# Reading a minibinder interface on Immunity protein 27

The target is Immunity protein 27 of a polymorphic toxin system from Sphingomonadales, possibly a single domain of that protein.

Target sequence: MMDPLLPHEIELTGKWIALDGDVQGDAVCERIDYLTEILDVVQDHPQAGGWRRLFRDPADGRYWELTYPQAELHAGGPPALRWISDDEMKQEYGFSG

Starting binder, 84 residues: MGFIKNLIRGILKQSEKNLKLGRPPISKGFIDLIAEYSDDPEAIKRLRERHEEVKHIPLISPEGKKKQEEFYKEIKPVAEKILQ

In silico complex, binder last:
């Protein structure tokens, strides 16, 4: 069972790990996958398409962005989920809650 | 080379997971990887053109998802030929 986002969390950054000659996501990747299925999808970034995606946490109304900090890597690299401020959300997505 | 083939297999597996999660399945880095090992430069040219066409389209829409699924179906056989 994965935990919901905690009040003091601001960034979750996944990593790829090697295990017995296989490459797989770490526990943070698994948690990000879970979270992106329970958070409310708001929209994809107007210029980045699906490579940046805005979510809203229905539990407390915080906004989060799914990104791929190493997107040039194989399969887009591991994901990251980061809190996004109201100002940045308005600037990047044109959205104001 | 065995580790390159295992890498490509792993990337294809991750790409399918990304599609199920509504995420972009194909990165530029994967196209660059298969371009290094492919013997079909016309196929690589078409894949790069397709990537440029779809990379900015929102995936949360059914149309965006369909275009990315079609792109995955185009790149998969090219990548699998390297695995032979």
């Amino acid at each position: 069972m994965m935990d919901p986002l905690l009040p003091h969390e601001i960034e979750l950054t996944g990593k790829w790990i090697a295990l017995d000659g296989d490459v797989q996501g770490d526990a943070v990747c698994e948690r990000i996958d879970y979270l992106t299925e329970i958070l409310d999808v708001v929209q994809d970034h107007p210029q980045a398409g699906g490579w940046r995606r805005l979510f809203r946490d229905p539990a407390d109304g915080r906004y989060w962005e799914l990104t791929y900090p190493q997107a040039e890597l194989h399969a887009g690299g591991p994901p990251a989920l980061r809190w996004i401020s109201d100002d940045e959300m308005k600037q990047e997505y044109g959205f104001s809650g | 080379m065995g580790f390159i083939k295992n890498l490509i297999r792993g990337i294809l597996k991750q790409s399918e997971k990304n599609l199920k999660l509504g995420r972009p399945p194909i990165s530029k880095g994967f196209i660059d990887l298969i371009a290094e090992y492919s013997d079909d430069p016309e196929a690589i040219k078409r894949l790069r053109e397709r990537h440029e066409e779809v990379k900015h389209i929102p995936l949360i829409s059914p149309e965006g998802k369909k275009k990315q699924e079609e792109f995955y179906k185009e790149i998969k056989p090219v990548a699998e030929k390297i695995l032979q």

The site spans a target helix bearing Asp33 and Glu37, strands bearing Trp16, Asp44 and Arg53, and loops around Trp51 and His74. All structures here are modelled, and every effect on binding is a computational judgment of the modelled interface, with nothing measured. Each candidate carries substitutions in the binder and is compared with the incumbent, the best design so far.

## The strand surface and the binder's loops

I60L is computed to be favorable. Binder Ile60 lies in a loop against target Val41, Gln43, Asp44 and Arg53. Leucine covers the same residues but loses a backbone hydrogen bond to Asp44. Elsewhere, binder Asn6 gains a hydrogen bond to target Gly21, and binder Arg23 reaches target Leu66. Moving the side-chain branch away from the backbone may let the binder settle differently. This candidate becomes the incumbent.

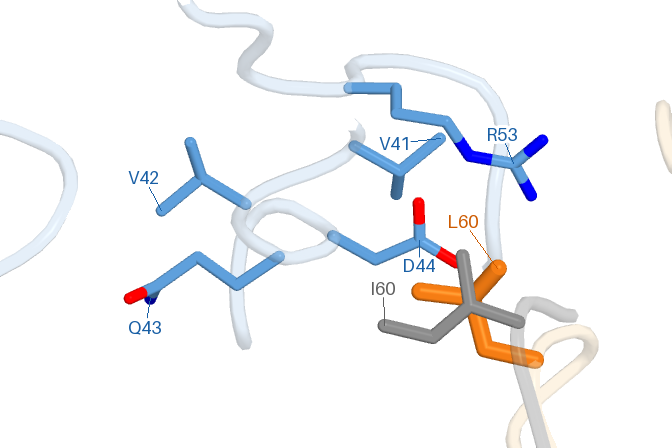
I60L beside target Val41, Gln43, Asp44 and Arg53, with the old side chain gray, the new one orange and target residues blue. Each close-up shows one of several predicted models, with close polar atoms joined by dashes; only those that persist from model to model count as bonds in the text.

With G22A, predicted binding is weaker. The backbone of this binder loop residue still hydrogen-bonds to target Arg53, but binder Leu21 loses target Asp33 and binder Asn6 loses target Gly21. Glycine allows backbone angles that alanine resists, which may matter in this turn.

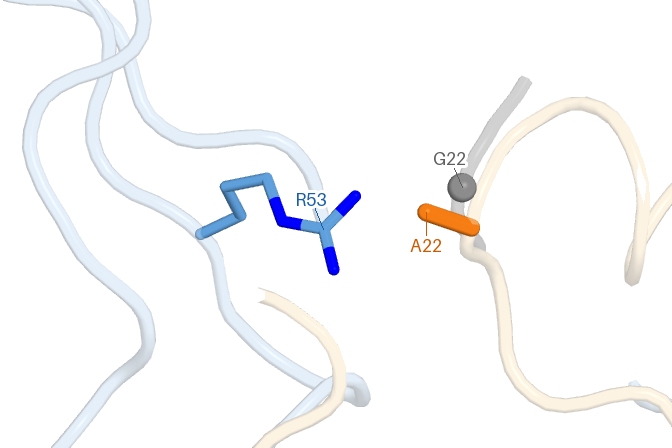
G22A beside target Arg53.

N6T/I26E/F30P is computed to be strongly unfavorable, and no reliable bound arrangement emerges. In the incumbent, binder Asn6 bonds to target Gly21, binder Ile26 grazes target Trp51, and binder Phe30 shares a backbone hydrogen bond with target His74. Proline lacks an amide hydrogen and could disturb the binder's second helix, but any of the three substitutions may be responsible.

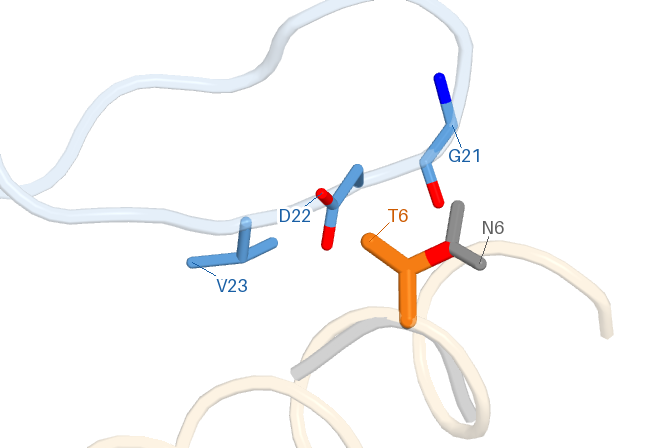
N6T, laid onto the incumbent's pose, near target Gly21, Asp22 and Val23.

Predicted binding weakens with L7Q/F30L. In the binder's first helix, Leu7 rests on target Val23, whereas the polar glutamine only brushes target Gly21 and His74. Binder Leu30 lacks the backbone bond that Phe30 makes with His74. Both losses are plausible causes.

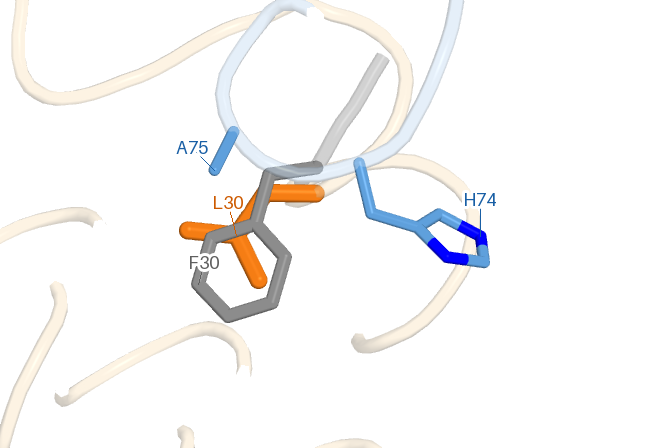
F30L near target His74 and Ala75.

G22E/P24I/S27Q is also computed to be unfavorable. Binder residue 22 keeps its bond to target Arg53. Binder Ile24 stays on target Trp51, trading Gly50 for Tyr68 and Gly76, while binder Gln27 loses serine's contact with target Ala75 and its hydrogen bond to Gly76. Replacing both a glycine and a proline may undermine the loop's preferred shape.

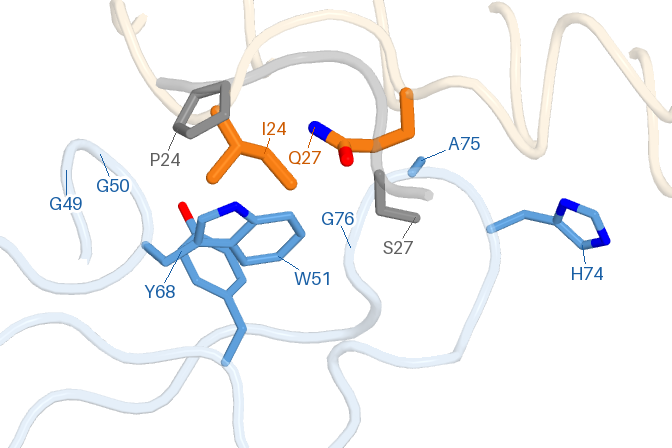
P24I and S27Q among target Gly50, Trp51, Tyr68, Ala75 and Gly76.

H56N gives weaker predicted binding. Binder His56, in a loop, has no persistent partner in the incumbent, and asparagine merely skims target Gln47 and Gly49. Binder Leu59 even gains a backbone bond to target Asp44, so the contacts leave the decline unexplained.

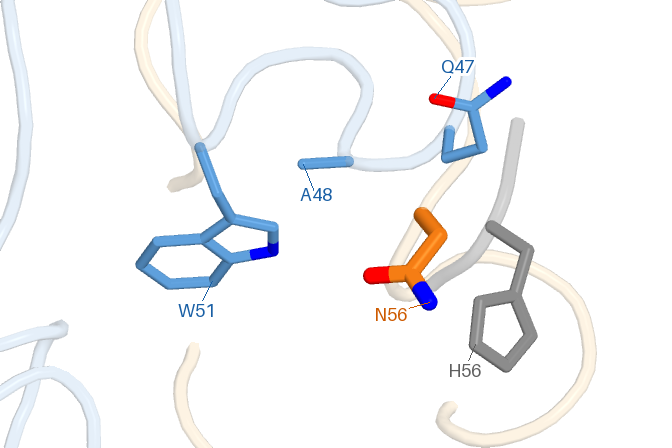
H56N near target Gln47, Ala48 and Trp51, with the old binder laid onto the new pose.

For L21I/S27L/L60Y, predicted binding is far weaker, and the complex cannot be modelled with confidence. All three binder positions touch the target in the incumbent: Leu21 at Asp33 and Glu37, Ser27 at Trp51, Ala75 and Gly76, and Leu60 on the strands. Leucine cannot offer serine's hydroxyl, and tyrosine may be too bulky at 60, though neither effect is isolated.

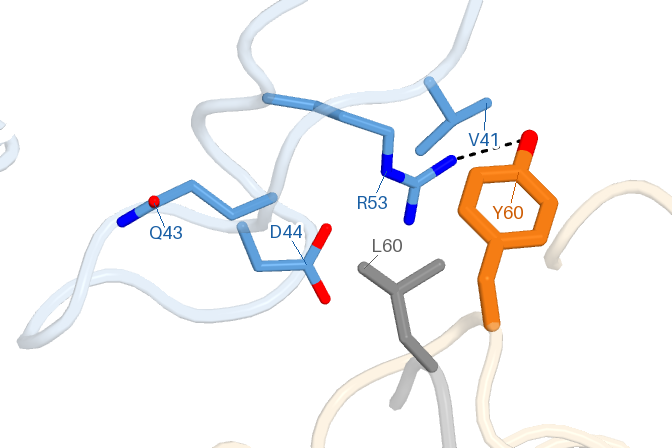
L60Y against target Val41, Gln43, Asp44 and Arg53.

## The binder's first helix and the surface around target Asp33

N6P/I26V is computed to be favorable. Binder Pro6 gives up asparagine's hydrogen bond to target Gly21 and only lightly touches that stretch of the target. Binder Val26 grazes target Trp51, as isoleucine does. These contacts do not account for the gain, but both substitutions enter the incumbent.

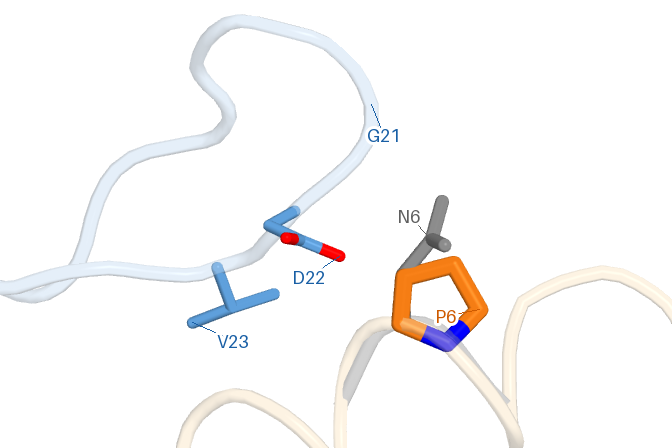
N6P near target Gly21, Asp22 and Val23.

K17M/R23Y/L33V makes predicted binding much weaker, leaving no dependable docking. In the incumbent, binder Lys17 and Arg23 both form salt bridges with target Asp33, and Arg23 also contacts target Thr36 and Leu66. Binder Leu33 has no regular partner. Removing two positive charges from around one carboxylate is the likeliest explanation, although the valine could contribute.

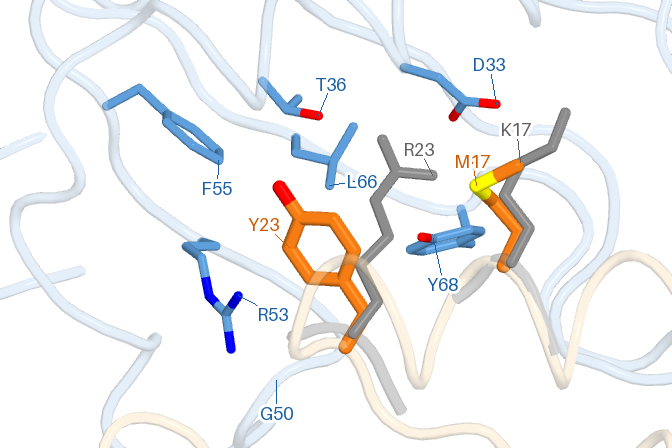
R23Y and K17M near target Asp33, Thr36 and Leu66.

Predicted binding is stronger with P6N/Q14R/P58S. Binder Asn6 returns, along with its bond to target Gly21. Binder Arg14 lies on target Trp16, as glutamine does, and adds a salt bridge to target Asp33, a dual role suited to its long, positively charged side chain. Binder Ser58 hydrogen-bonds to target Asp44, where proline has no lasting contact. The credit cannot be divided, and all three are carried forward.

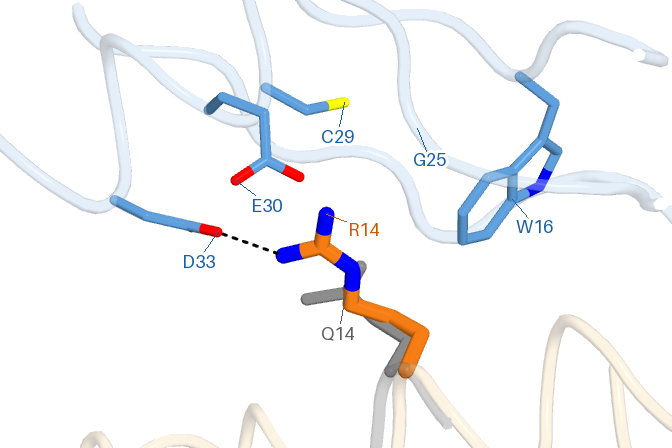
Q14R beside target Trp16 and Asp33.

I11L is computed to be strongly unfavorable. Binder Ile11 scarcely reaches target Trp16 and His74, while leucine packs against target Trp16 and Ala75. However, binder Leu7 loses Ala75, and binder Ser27 and Gly29 lose target Ala71. Closer packing at one position may come at the expense of the fit around it.

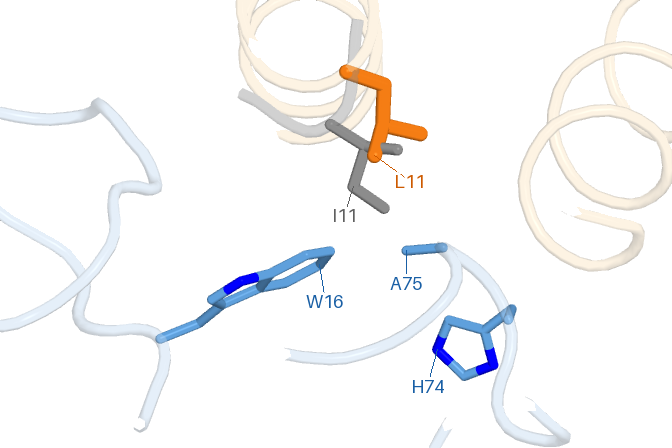
I11L near target Trp16, His74 and Ala75.

## The flanks of the interface and the binder's body

L59R brings a large drop in predicted binding. Binder Leu59 makes only glancing contact with target Asp44 and Arg53. Arginine bonds to Asp44 through its backbone, with no salt bridge, and the same Ala75 and Ala71 contacts disappear as with I11L. A positive charge near target Arg53 may be unwelcome.

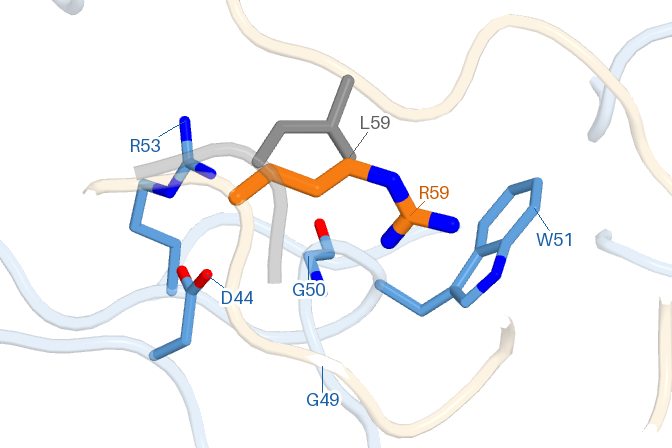
L59R near target Asp44, Trp51 and Arg53.

K17R is computed to be unfavorable. Binder Arg17 keeps lysine's salt bridge to target Asp33 and adds another to target Glu30. Yet those Ala75 and Ala71 contacts are lost again, suggesting that the larger charged group shifts how the binder sits. An extra salt bridge need not improve the whole interface.

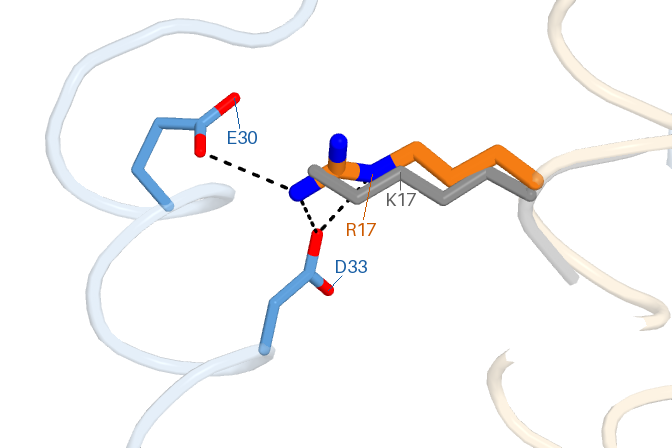
K17R beside target Glu30 and Asp33.

F71L strengthens predicted binding. This position in the binder's fourth helix has no sustained target contact with either side chain. Elsewhere, binder Pro24 gains target Tyr68, and binder Leu59 and Leu60 gain backbone bonds to target Asp44, while binder Lys55 loses one to target Trp51. The effect is presumably indirect, through the binder's own packing. Leu71 joins the incumbent.

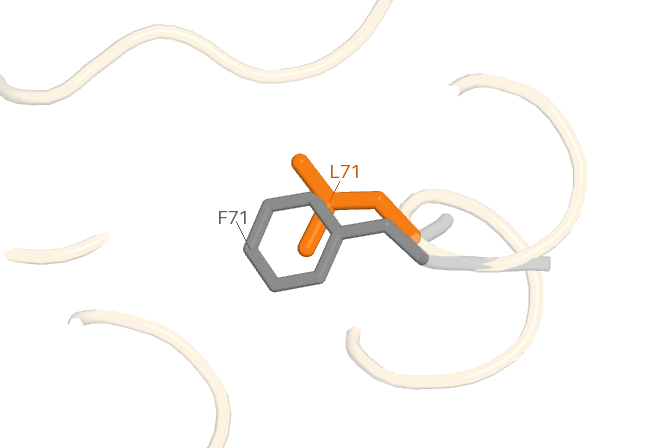
F71L, with no target residue close enough to be drawn.

With F3Y, predicted binding declines. Binder Phe3, in the first helix, just reaches target Val23, and tyrosine makes no consistent contact. A few contacts appear elsewhere, but the salt bridge between binder Lys28 and target Glu72 goes. How the added hydroxyl would cause this is unclear.

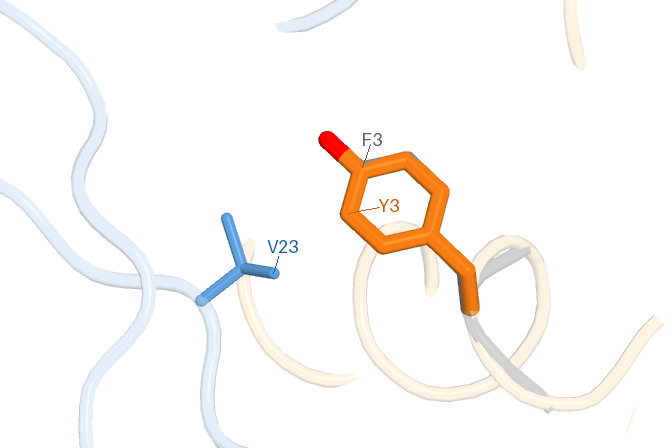
F3Y near target Val23.

R14Q/S58P/L60I, which restores three starting residues, is computed to be heavily unfavorable. Binder Gln14 touches target Ala75 in place of Trp16 and Asp33, and binder Pro58 loses serine's hydrogen bond to target Asp44. Binder Ile60 keeps leucine's contacts. The result supports the incumbent's three residues as a set, without ranking them.

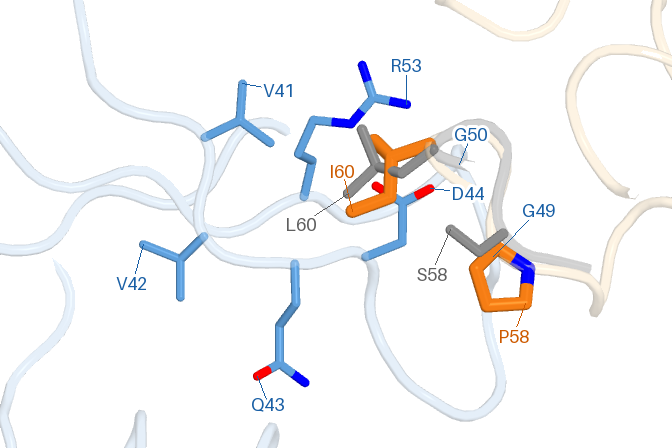
L60I and S58P near target Val41, Gln43, Asp44 and Arg53.

K13V leaves predicted binding essentially unchanged. Neither lysine nor valine at this position in the binder's first helix holds a contact with the target, which fits the neutral result. The incumbent keeps Lys13.

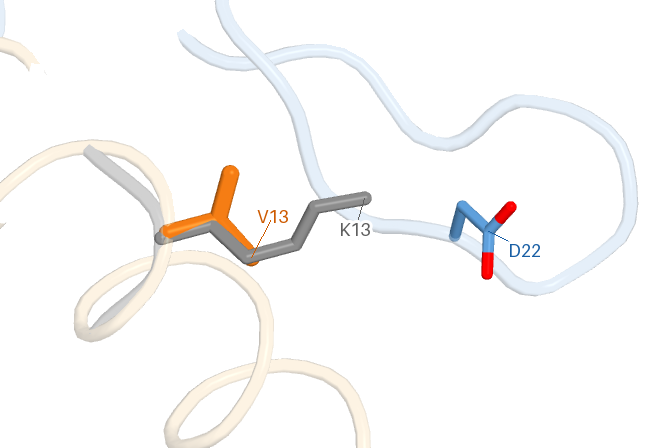
K13V near target Asp22.

## The assembled interface

The best design is the F71L candidate, which carries Q14R/I26V/P58S/I60L/F71L relative to the start. Its predicted binding is far stronger than that of the starting binder, and its interface is modelled with confidence.

Final binder: MGFIKNLIRGILKRSEKNLKLGRPPVSKGFIDLIAEYSDDPEAIKRLRERHEEVKHISLLSPEGKKKQEELYKEIKPVAEKILQ

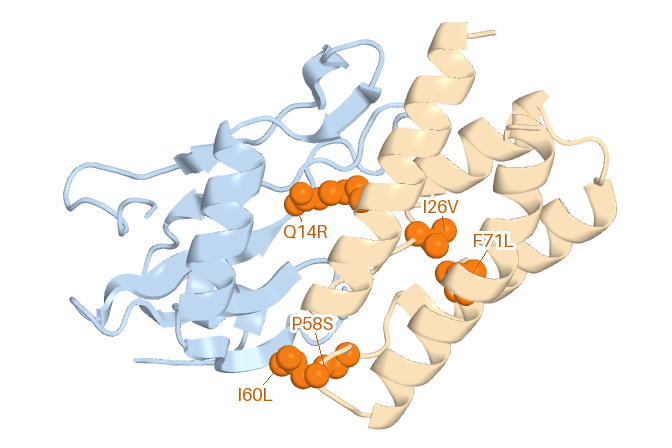
The final complex, with the target pale blue, the binder pale orange and side chains that differ from the start as orange spheres.

The predictions favor positive side chains around target Asp33: binder Arg14, which also covers target Trp16, together with Lys17 and Arg23. Beside them, binder Leu21 lies across target Asp33 and Glu37. The following binder loop fares best with a flexible Gly22 bonding to target Arg53, and with Pro24 and a small, polar Ser27 against target Trp51. Binder Lys28 and Gly29 then engage target Glu72 and Ala71.

On the strands, the models favor a hydroxyl at binder 58 for target Asp44, and leucines at 59 and 60 whose backbones bond to that same residue. Away from the interface, they prefer leucine to phenylalanine at binder 71. Several of these preferences rest on grouped substitutions and are correspondingly less certain.

The predictions argue against stripping positive charge from around target Asp33, replacing binder Gly22, or placing arginine at binder 17 or 59. They also disfavor the conservative-looking I11L, F3Y and H56N. New local contacts deserve caution when the binder's hold on target Ala71 and Ala75 loosens along with them.